# Side-chain swaps in a nanobody against a bdelloid UBC core domain

The nanobody in this study covered a helix and its neighbouring loops on a UBC core domain-containing protein from Bdelloidea. This surface mixed acidic side chains with nonpolar ones such as leucine and proline.

Target sequence: MATIQRRLLKEFKTAKENSAQVNKLEPKGNDILQLEAKIVGPDNSPYADHIFTLDINLPTDFPFKPPKVKFVTPVYHPAVKDDGSVCKHYLHGLNSLICPIYLLGLDLLGEKWTPNLSIVTILLQIIELLADPSTESPLVSAIAQQILKNPDEFYETARKHTIAHAQPKPMQ

Starting nanobody: QVQLQESGGGLVQAGGSLRLSCAASGNIFSYMSLGWYRQAPGKEREFVAAIYWDGSTNYADSVKGRFTISRDNAKNTVYLQMNSLKPEDTAVYYCASRRRTYWGQGTQVTVSS

A model of the two together, with the target as the first chain:
């Protein structure tokens, strides 16, 4: 039986094979179930040319249960919520940004998860979600309404937000 | 913004065939899901076919067996092969992203009797 370590080596290899989109996938520290990912924002979007950091928490029975995936980088997107006034950017120090940014609406992280799906596939689908935002998401209805009614305003706001919060992609 | 551009529409006799193309911008095409919709004059836009990131497909009942959706990741293009065309297939055909945020400008398909 392959160990979780063997499965994770395969995931890291797959990430290197997709390095243009998945800039990084590695353990955050000594706990191999706690991963950090960095993805490149999709071209022709307000997220382009920037890198977004995500936390990936694997359950102890991975891959039979899906990973939990959250943005660390704040994202202006109808499917990504920065919830709670206590969780907002007003806290400083080591605990100043404890509020996880919830990513909902990805069916691959719930009912459609199967053990043969890869973490990299989920990351690529998050990139596709950034490129094609849902207007029917219940998470951030104001942003969804903005996309429907004022798409140029959405683009400009999301672009300014990206520049303010995401790391620029290194020159190649 | 994601940009979608349709081509390949035209006039064809009933029983004939056309192939529509939808070119998508950007470097994420291989993990995108795209679909075709159509709108006849005075009618609501309706779903025709979709191809998903994993290559799976879905078709409206009215086109099953006659239309085939496919993709070419090297060309960033989705195709709709339309065979055994009927006058009822006359419409403007639109390419759209999976979540319908982005639409192409449309291409006219006219099927004469």
């Amino acid at each position: 039986m392959a160990t979780i370590q063997r499965r994770l080596l395969k995931e890291f290899k797959t990430a290197k094979e997709n390095s243009a989109q998945v800039n990084k996938l590695e353990p955050k520290g000594n706990d191999i179930l706690q991963l950090e990912a960095k993805i490149v924002g999709p071209d022709n979007s307000p997220y382009a040319d920037h890198i977004f950091t995500l936390d990936i928490n694997l359950p102890t029975d991975f891959p039979f249960k899906p990973p939990k995936v959250k943005f660390v980088t704040p994202v202006y997107h109808p499917a990504v919520k920065d919830d709670g006034s206590v969780c907002k950017h007003y806290l400083h120090g080591l605990n100043s940004l404890i509020c996880p940014i919830y990513l909902l609406g990805l069916d691959l992280l719930g009912e459609k998860w199967t053990p043969n799906l890869s973490i990299v596939t989920i990351l690529l689908q998050i990139i596709e979600l950034l490129a094609d935002p849902s207007t029917e998401s219940p998470l951030v209805s104001a942003i969804a309404q903005q996309i429907l009614k004022n798409p140029d305003e959405f683009y400009e706001t999301a672009r300014k937000h990206t520049i303010a919060h995401a790391q620029p992609k290194p020159m190649q | 913004q994601v940009q979608l551009q349709e081509s390949g529409g035209g006039l064809v006799q009933a029983g004939g065939s056309l192939r529509l193309s939808c070119a998508a911008s950007g470097n994420i095409f291989s993990y995108m899901s795209l679909g075709w919709y159509r709108q006849a004059p005075g009618k609501e836009r309706e779903f025709v076919a979709a191809i998903y990131w994993d290559g799976s497909t879905n078709y409206a009942d009215s086109v099953k067996g006659r239309f085939t959706i496919s993709r070419d990741n090297a060309k960033n293009t989705v195709y709709l092969q339309m065979n055994s065309l009927k006058p009822e297939d006359t419409a403007v055909y639109y390419c759209a992203s999976r979540r319908r945020t982005y639409w192409g400008q449309g291409t006219q398909v006219t099927v004469s009797s």

Every structure and binding outcome described here was computed, not measured. Each variant was made from the working design, the best one found up to that point. Swaps always refer to the nanobody, and numbering is sequential along each chain, without an antibody scheme.

## Variant 1: Y31N, R99Y, Y102I

In the binder's CDR1, Y31 touched target Q21, L124 and Q125. In CDR3, R99 formed a salt bridge with target E128, and Y102 hydrogen-bonded to the backbone of target A131. With all three swapped, the variant was predicted to bind worse. It could not be placed reliably on the target, so the cause remained open.

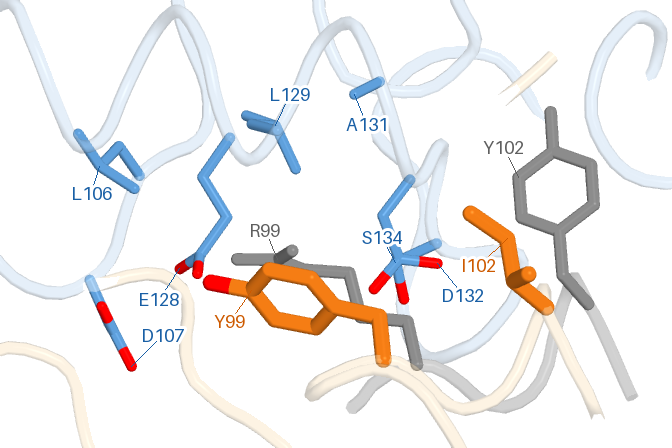
R99Y and Y102I are shown with target E128, A131 and D132, with old side chains gray, new ones orange and target residues blue. The close-ups each come from a single predicted structure, whose polar contacts are dashed; only those that persist from model to model count as bonds in the text.

## Variant 2: M32K, R99N, Y102S

Binder M32 and R99 both contacted target E128, while binder Y102 rested against target D132. The calculation strongly disfavored these swaps. No dependable pose emerged, although the shorter side chains at 99 and 102 may have sacrificed packing.

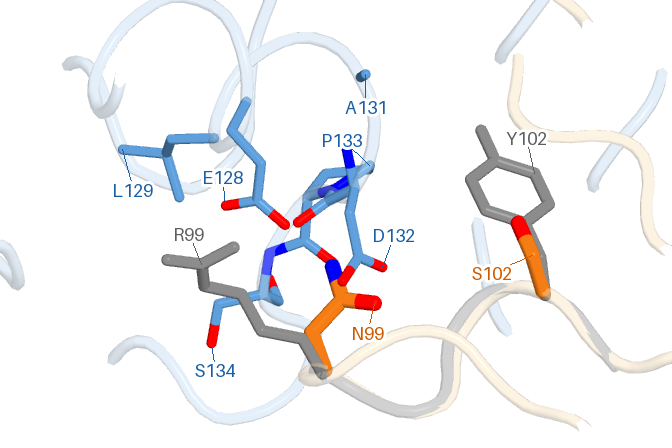
R99N and Y102S are overlaid on the earlier pose, beside target E128, A131 and D132.

## Variant 3: R99F, T101S

Besides its salt bridge, binder R99 lay against target L129, D132 and S134. Binder T101 hydrogen-bonded to target D132 and the P133 backbone. This variant was predicted to bind better and became the working design.

In a shifted pose, F99 packed against target E128, L129, D132 and S134, and S101 kept a hydrogen bond to D132. Binder S33 and R98 now engaged target E128, while binder I28 left target P42. Phenylalanine plausibly supplied a broad packing surface as R98 took over the charge pairing, but neither swap was tested alone.

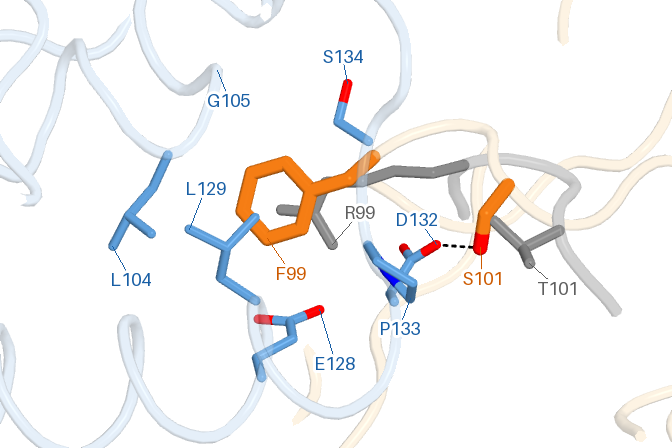
R99F and T101S appear with target E128, L129, D132 and S134.

## Variant 4: M32Y, R100K

Binder M32 now touched target A131, and binder R100 formed a salt bridge with target E136. The variant was inferior by the score.

The pose moved, and Y32 gained a hydrogen bond to the backbone of target A131. K100 still touched target E136 but made no salt bridge, a loss that may have outweighed the new hydrogen bonds here and elsewhere.

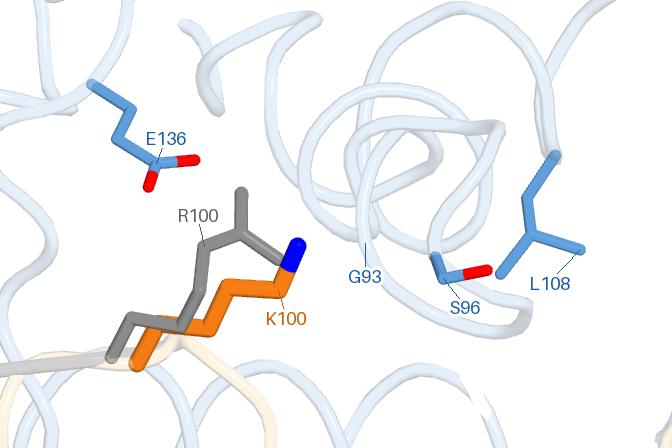
R100K is drawn with target L108 and E136.

## Variant 5: R98G, R100Y

Binder R98 and R100 paired with target E128 and E136, respectively. Replacing both was expected to reduce affinity sharply. The resulting pose was uncertain, but removing two positive charges that faced acidic residues offered a likely explanation.

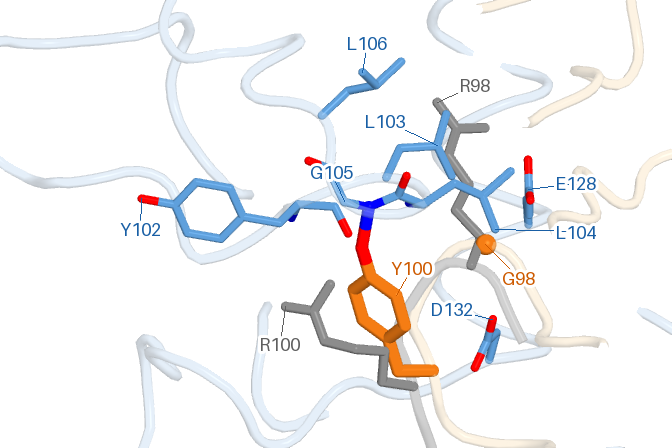
R98G and R100Y are shown with target L104, E128 and D132.

## Variant 6: S30E, Y102G

Binder S30 had no consistent partner, and binder Y102 only grazed target A131 and D132. The pair was predicted to be highly deleterious, and no reliable pose was found. The sparse original contacts did not explain this; added negative charge or a more flexible backbone might have contributed.

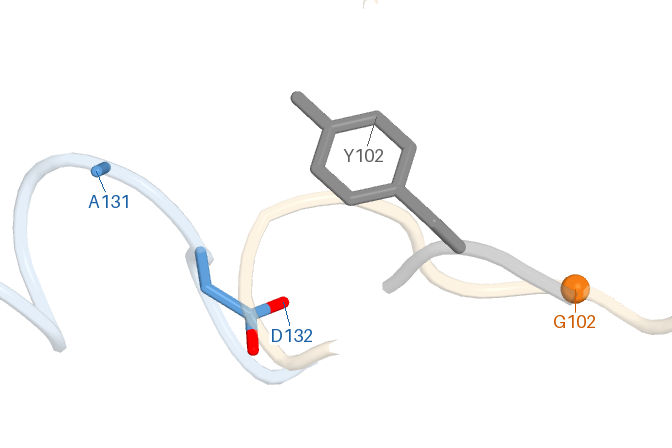
Y102G is superimposed on the earlier pose near target A131 and D132.

## Variant 7: R98H, F99L

Binder R98 bridged to target E128, while F99 covered target L129 and its neighbours. The variant was predicted to bind far worse, with no clear placement. Histidine is shorter than arginine and mostly uncharged, and leucine offers less surface than phenylalanine, so both interactions may have suffered.

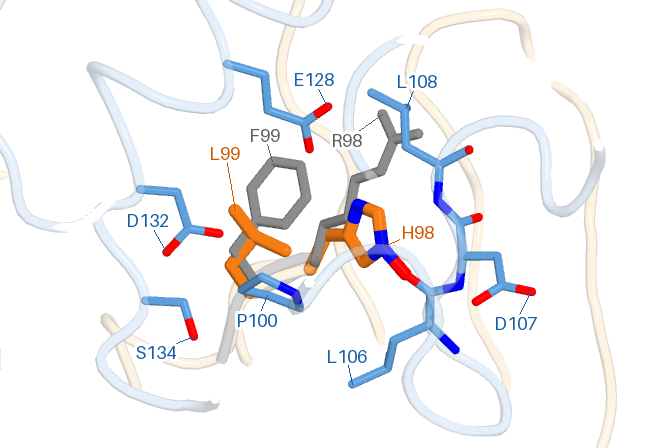
R98H and F99L appear with target E128, D132 and S134.

## Variant 8: I28N, M32Y, W53L

Binder I28 lacked a stable contact, M32 touched target A131, and W53 lay against target L124 while hydrogen-bonding to E128. The calculation favored this combination, and all three swaps were carried forward.

As the pose adjusted, N28 hydrogen-bonded to target N44, Y32 bonded to the backbone of target A131, and L53 rested on target E128. Binder Y31 also gained contacts with target P42 and D43. The added polar contacts probably helped. Because M32Y had also been part of the inferior variant 4, its own contribution remained unclear.

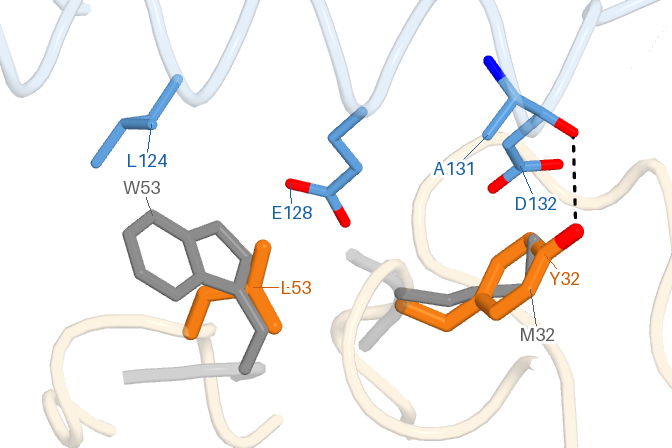
M32Y and W53L are drawn with target L124, E128, A131 and D132.

## Variant 9: S97E, Y102E

Binder S97 hydrogen-bonded to target D132, which binder Y102 also touched. Glutamates at both positions were expected to reduce affinity greatly. The model gave no trustworthy pose, but repulsion from the target's aspartate was a reasonable inference.

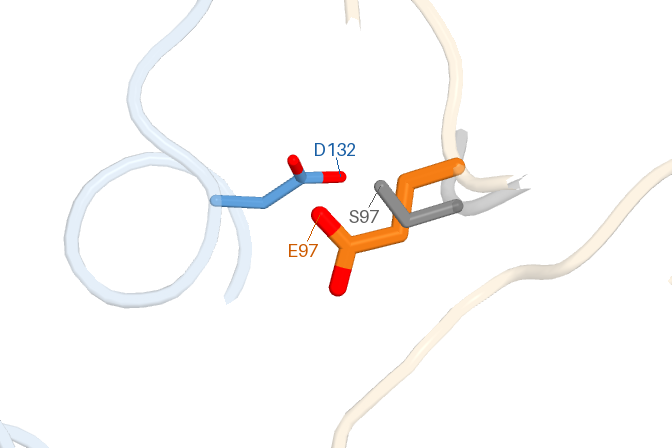
S97E is laid over the earlier pose beside target D132.

## Variant 10: Y32R, R100Y

Binder Y32 contacted target A131 and D132, and R100 paired with target E136. By the score, this variant was far inferior, and its placement was unresolved. An arginine at 32 apparently could not make up for losing the ring there and the charge at 100.

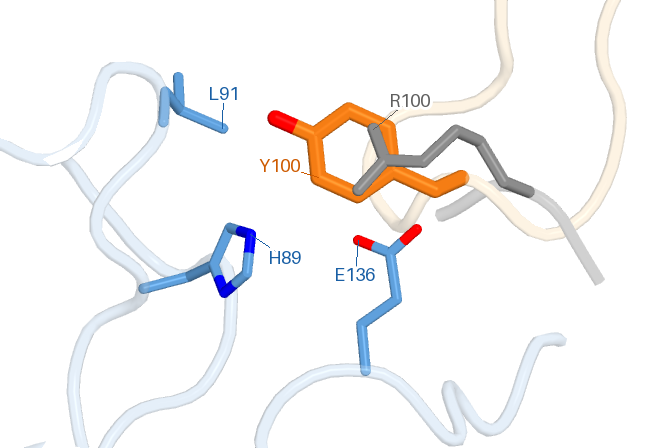
R100Y is shown with target H89, L91 and E136.

## Variant 11: R98Y, Y102L

Binder R98 bonded to target Q125 and E128, while binder Y102 leaned on target D132. These swaps were strongly disfavored by the calculation and yielded no convincing pose. As with glycine and histidine at 98, the missing charge was a plausible cause, though each had come with another swap.

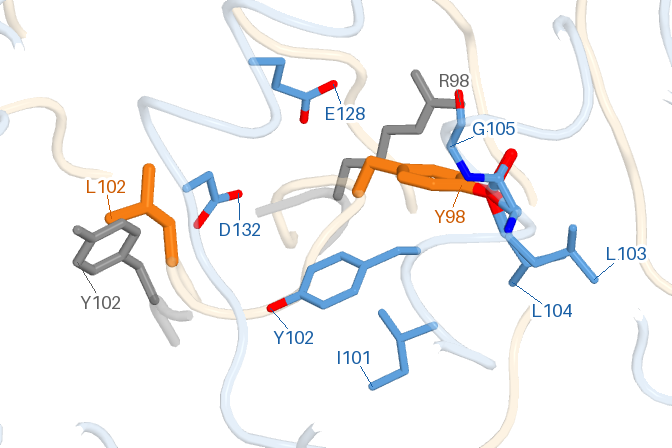
R98Y and Y102L appear with target L104, E128 and D132.

## Variant 12: S30K, R100K

Binder S30 still had no regular partner, and R100 retained its bridge to target E136. The two lysines were predicted to be beneficial and entered the working design.

K30 made no lasting contact, while K100 preserved the salt bridge, unlike in variant 4. No new contact accounted for the gain, although extra positive charge may have suited the acidic surface at longer range.

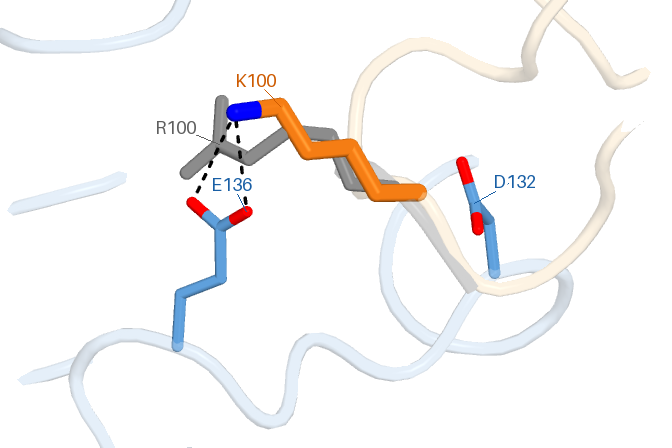
R100K is drawn with target D132 and E136.

## Variant 13: N28F, Y31F

Binder N28 hydrogen-bonded to target N44. Binder Y31 bonded to the side chain and backbone of target D43 and touched P42 and I127. With two phenylalanines, the nanobody was predicted to bind much worse.

F28 found no stable partner. F31 stayed against target P42 and D43 but lost the hydrogen bonds and the I127 contact. This suggested that the target loop needed polar partners as well as packing.

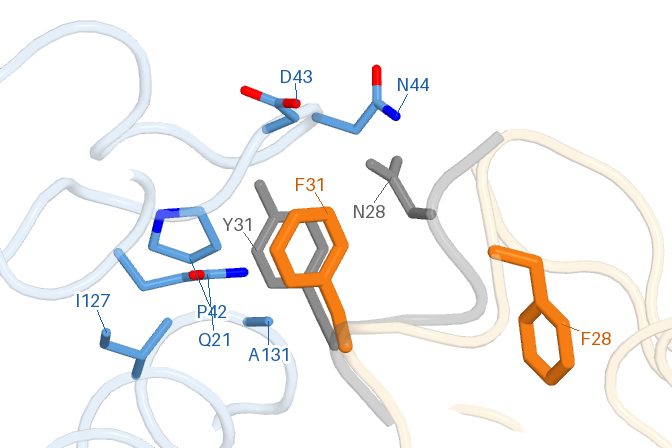
N28F and Y31F are shown with target P42, D43, N44 and I127.

## Variant 14: Y32W, F99N

Binder Y32 bonded to the backbone of target A131, and F99 lay across target E128, L129, D132 and S134. A large reduction in affinity was expected for this variant, whose pose was indeterminate. Tryptophan may have fitted poorly, or asparagine may have been too small and polar to replace the ring.

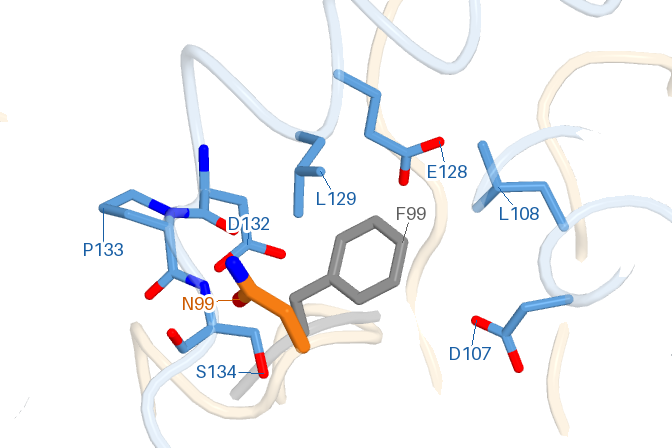
F99N is overlaid on the earlier pose with target E128, L129, D132 and S134.

## Variant 15: S33T, Y102R

Binder S33 hydrogen-bonded to target E128, while binder Y102 brushed target A131 and D132. Together the swaps were predicted to be strongly deleterious.

T33 kept its bonds, and R102 gained a salt bridge to target D132. However, the pose shifted, and despite other new contacts, binder Q1 and Y32 lost their bonds to the backbones of target N44 and A131. The new bridge may have come at the expense of the wider fit.

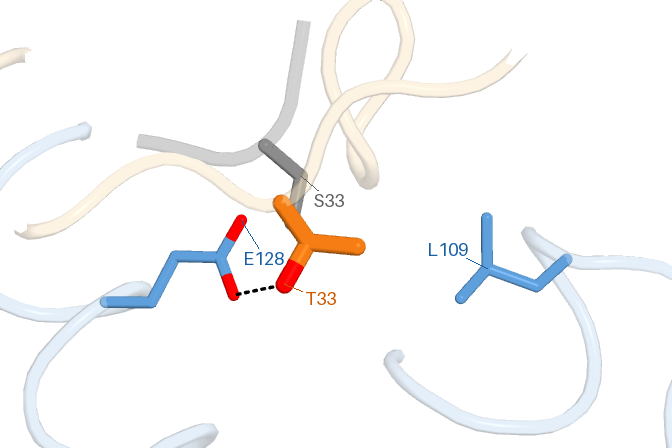
S33T appears with target L109 and E128.

## Variant 16: N28F, Y31T, F99L

Binder N28 and Y31 held target N44 and D43, respectively, while F99 packed around target L129. The variant was far inferior by the score and lacked a credible pose. The swaps probably weakened CDR1 hydrogen bonding and CDR3 packing together.

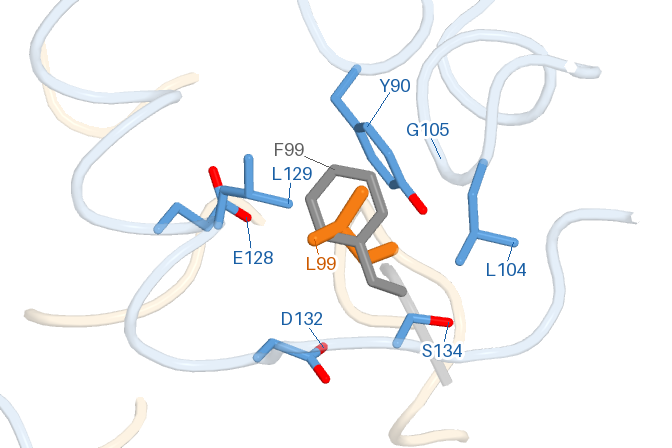
F99L is drawn with target E128, L129, D132 and S134.

## The final design: I28N, S30K, M32Y, W53L, R99F, R100K, T101S

Variant 12 was the best overall. It was predicted to bind far better than the starting nanobody, and its interface was modelled with moderate confidence.

Final sequence: QVQLQESGGGLVQAGGSLRLSCAASGNNFKYYSLGWYRQAPGKEREFVAAIYLDGSTNYADSVKGRFTISRDNAKNTVYLQMNSLKPEDTAVYYCASRFKSYWGQGTQVTVSS

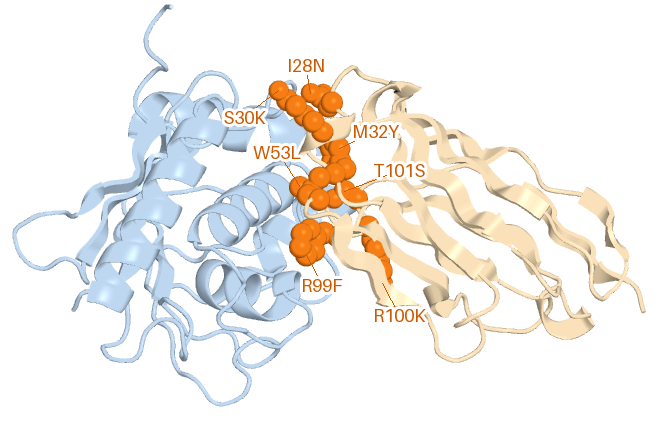
The final complex shows the target in pale blue and the binder in pale orange, with changed side chains as orange spheres.

## What the predictions favored

The predictions favored a CDR3 gathered around target D132: small hydroxyl side chains at binder positions 97 and 101, phenylalanine at 99, arginine at 98 facing target E128, and a positive residue at 100 reaching target E136. In CDR1, they favored hydrogen bonds from binder N28, Y31, Y32 and S33 to target N44, D43, A131 and E128, respectively.

They disfavored variants that added acidic residues, removed the charge at binder position 98 or 100, or stripped the polar groups from 28 and 31. Every variant replacing binder Y102 also fared worse, despite that residue's light contacts. Since swaps always came in groups, these preferences for individual positions remain inferences.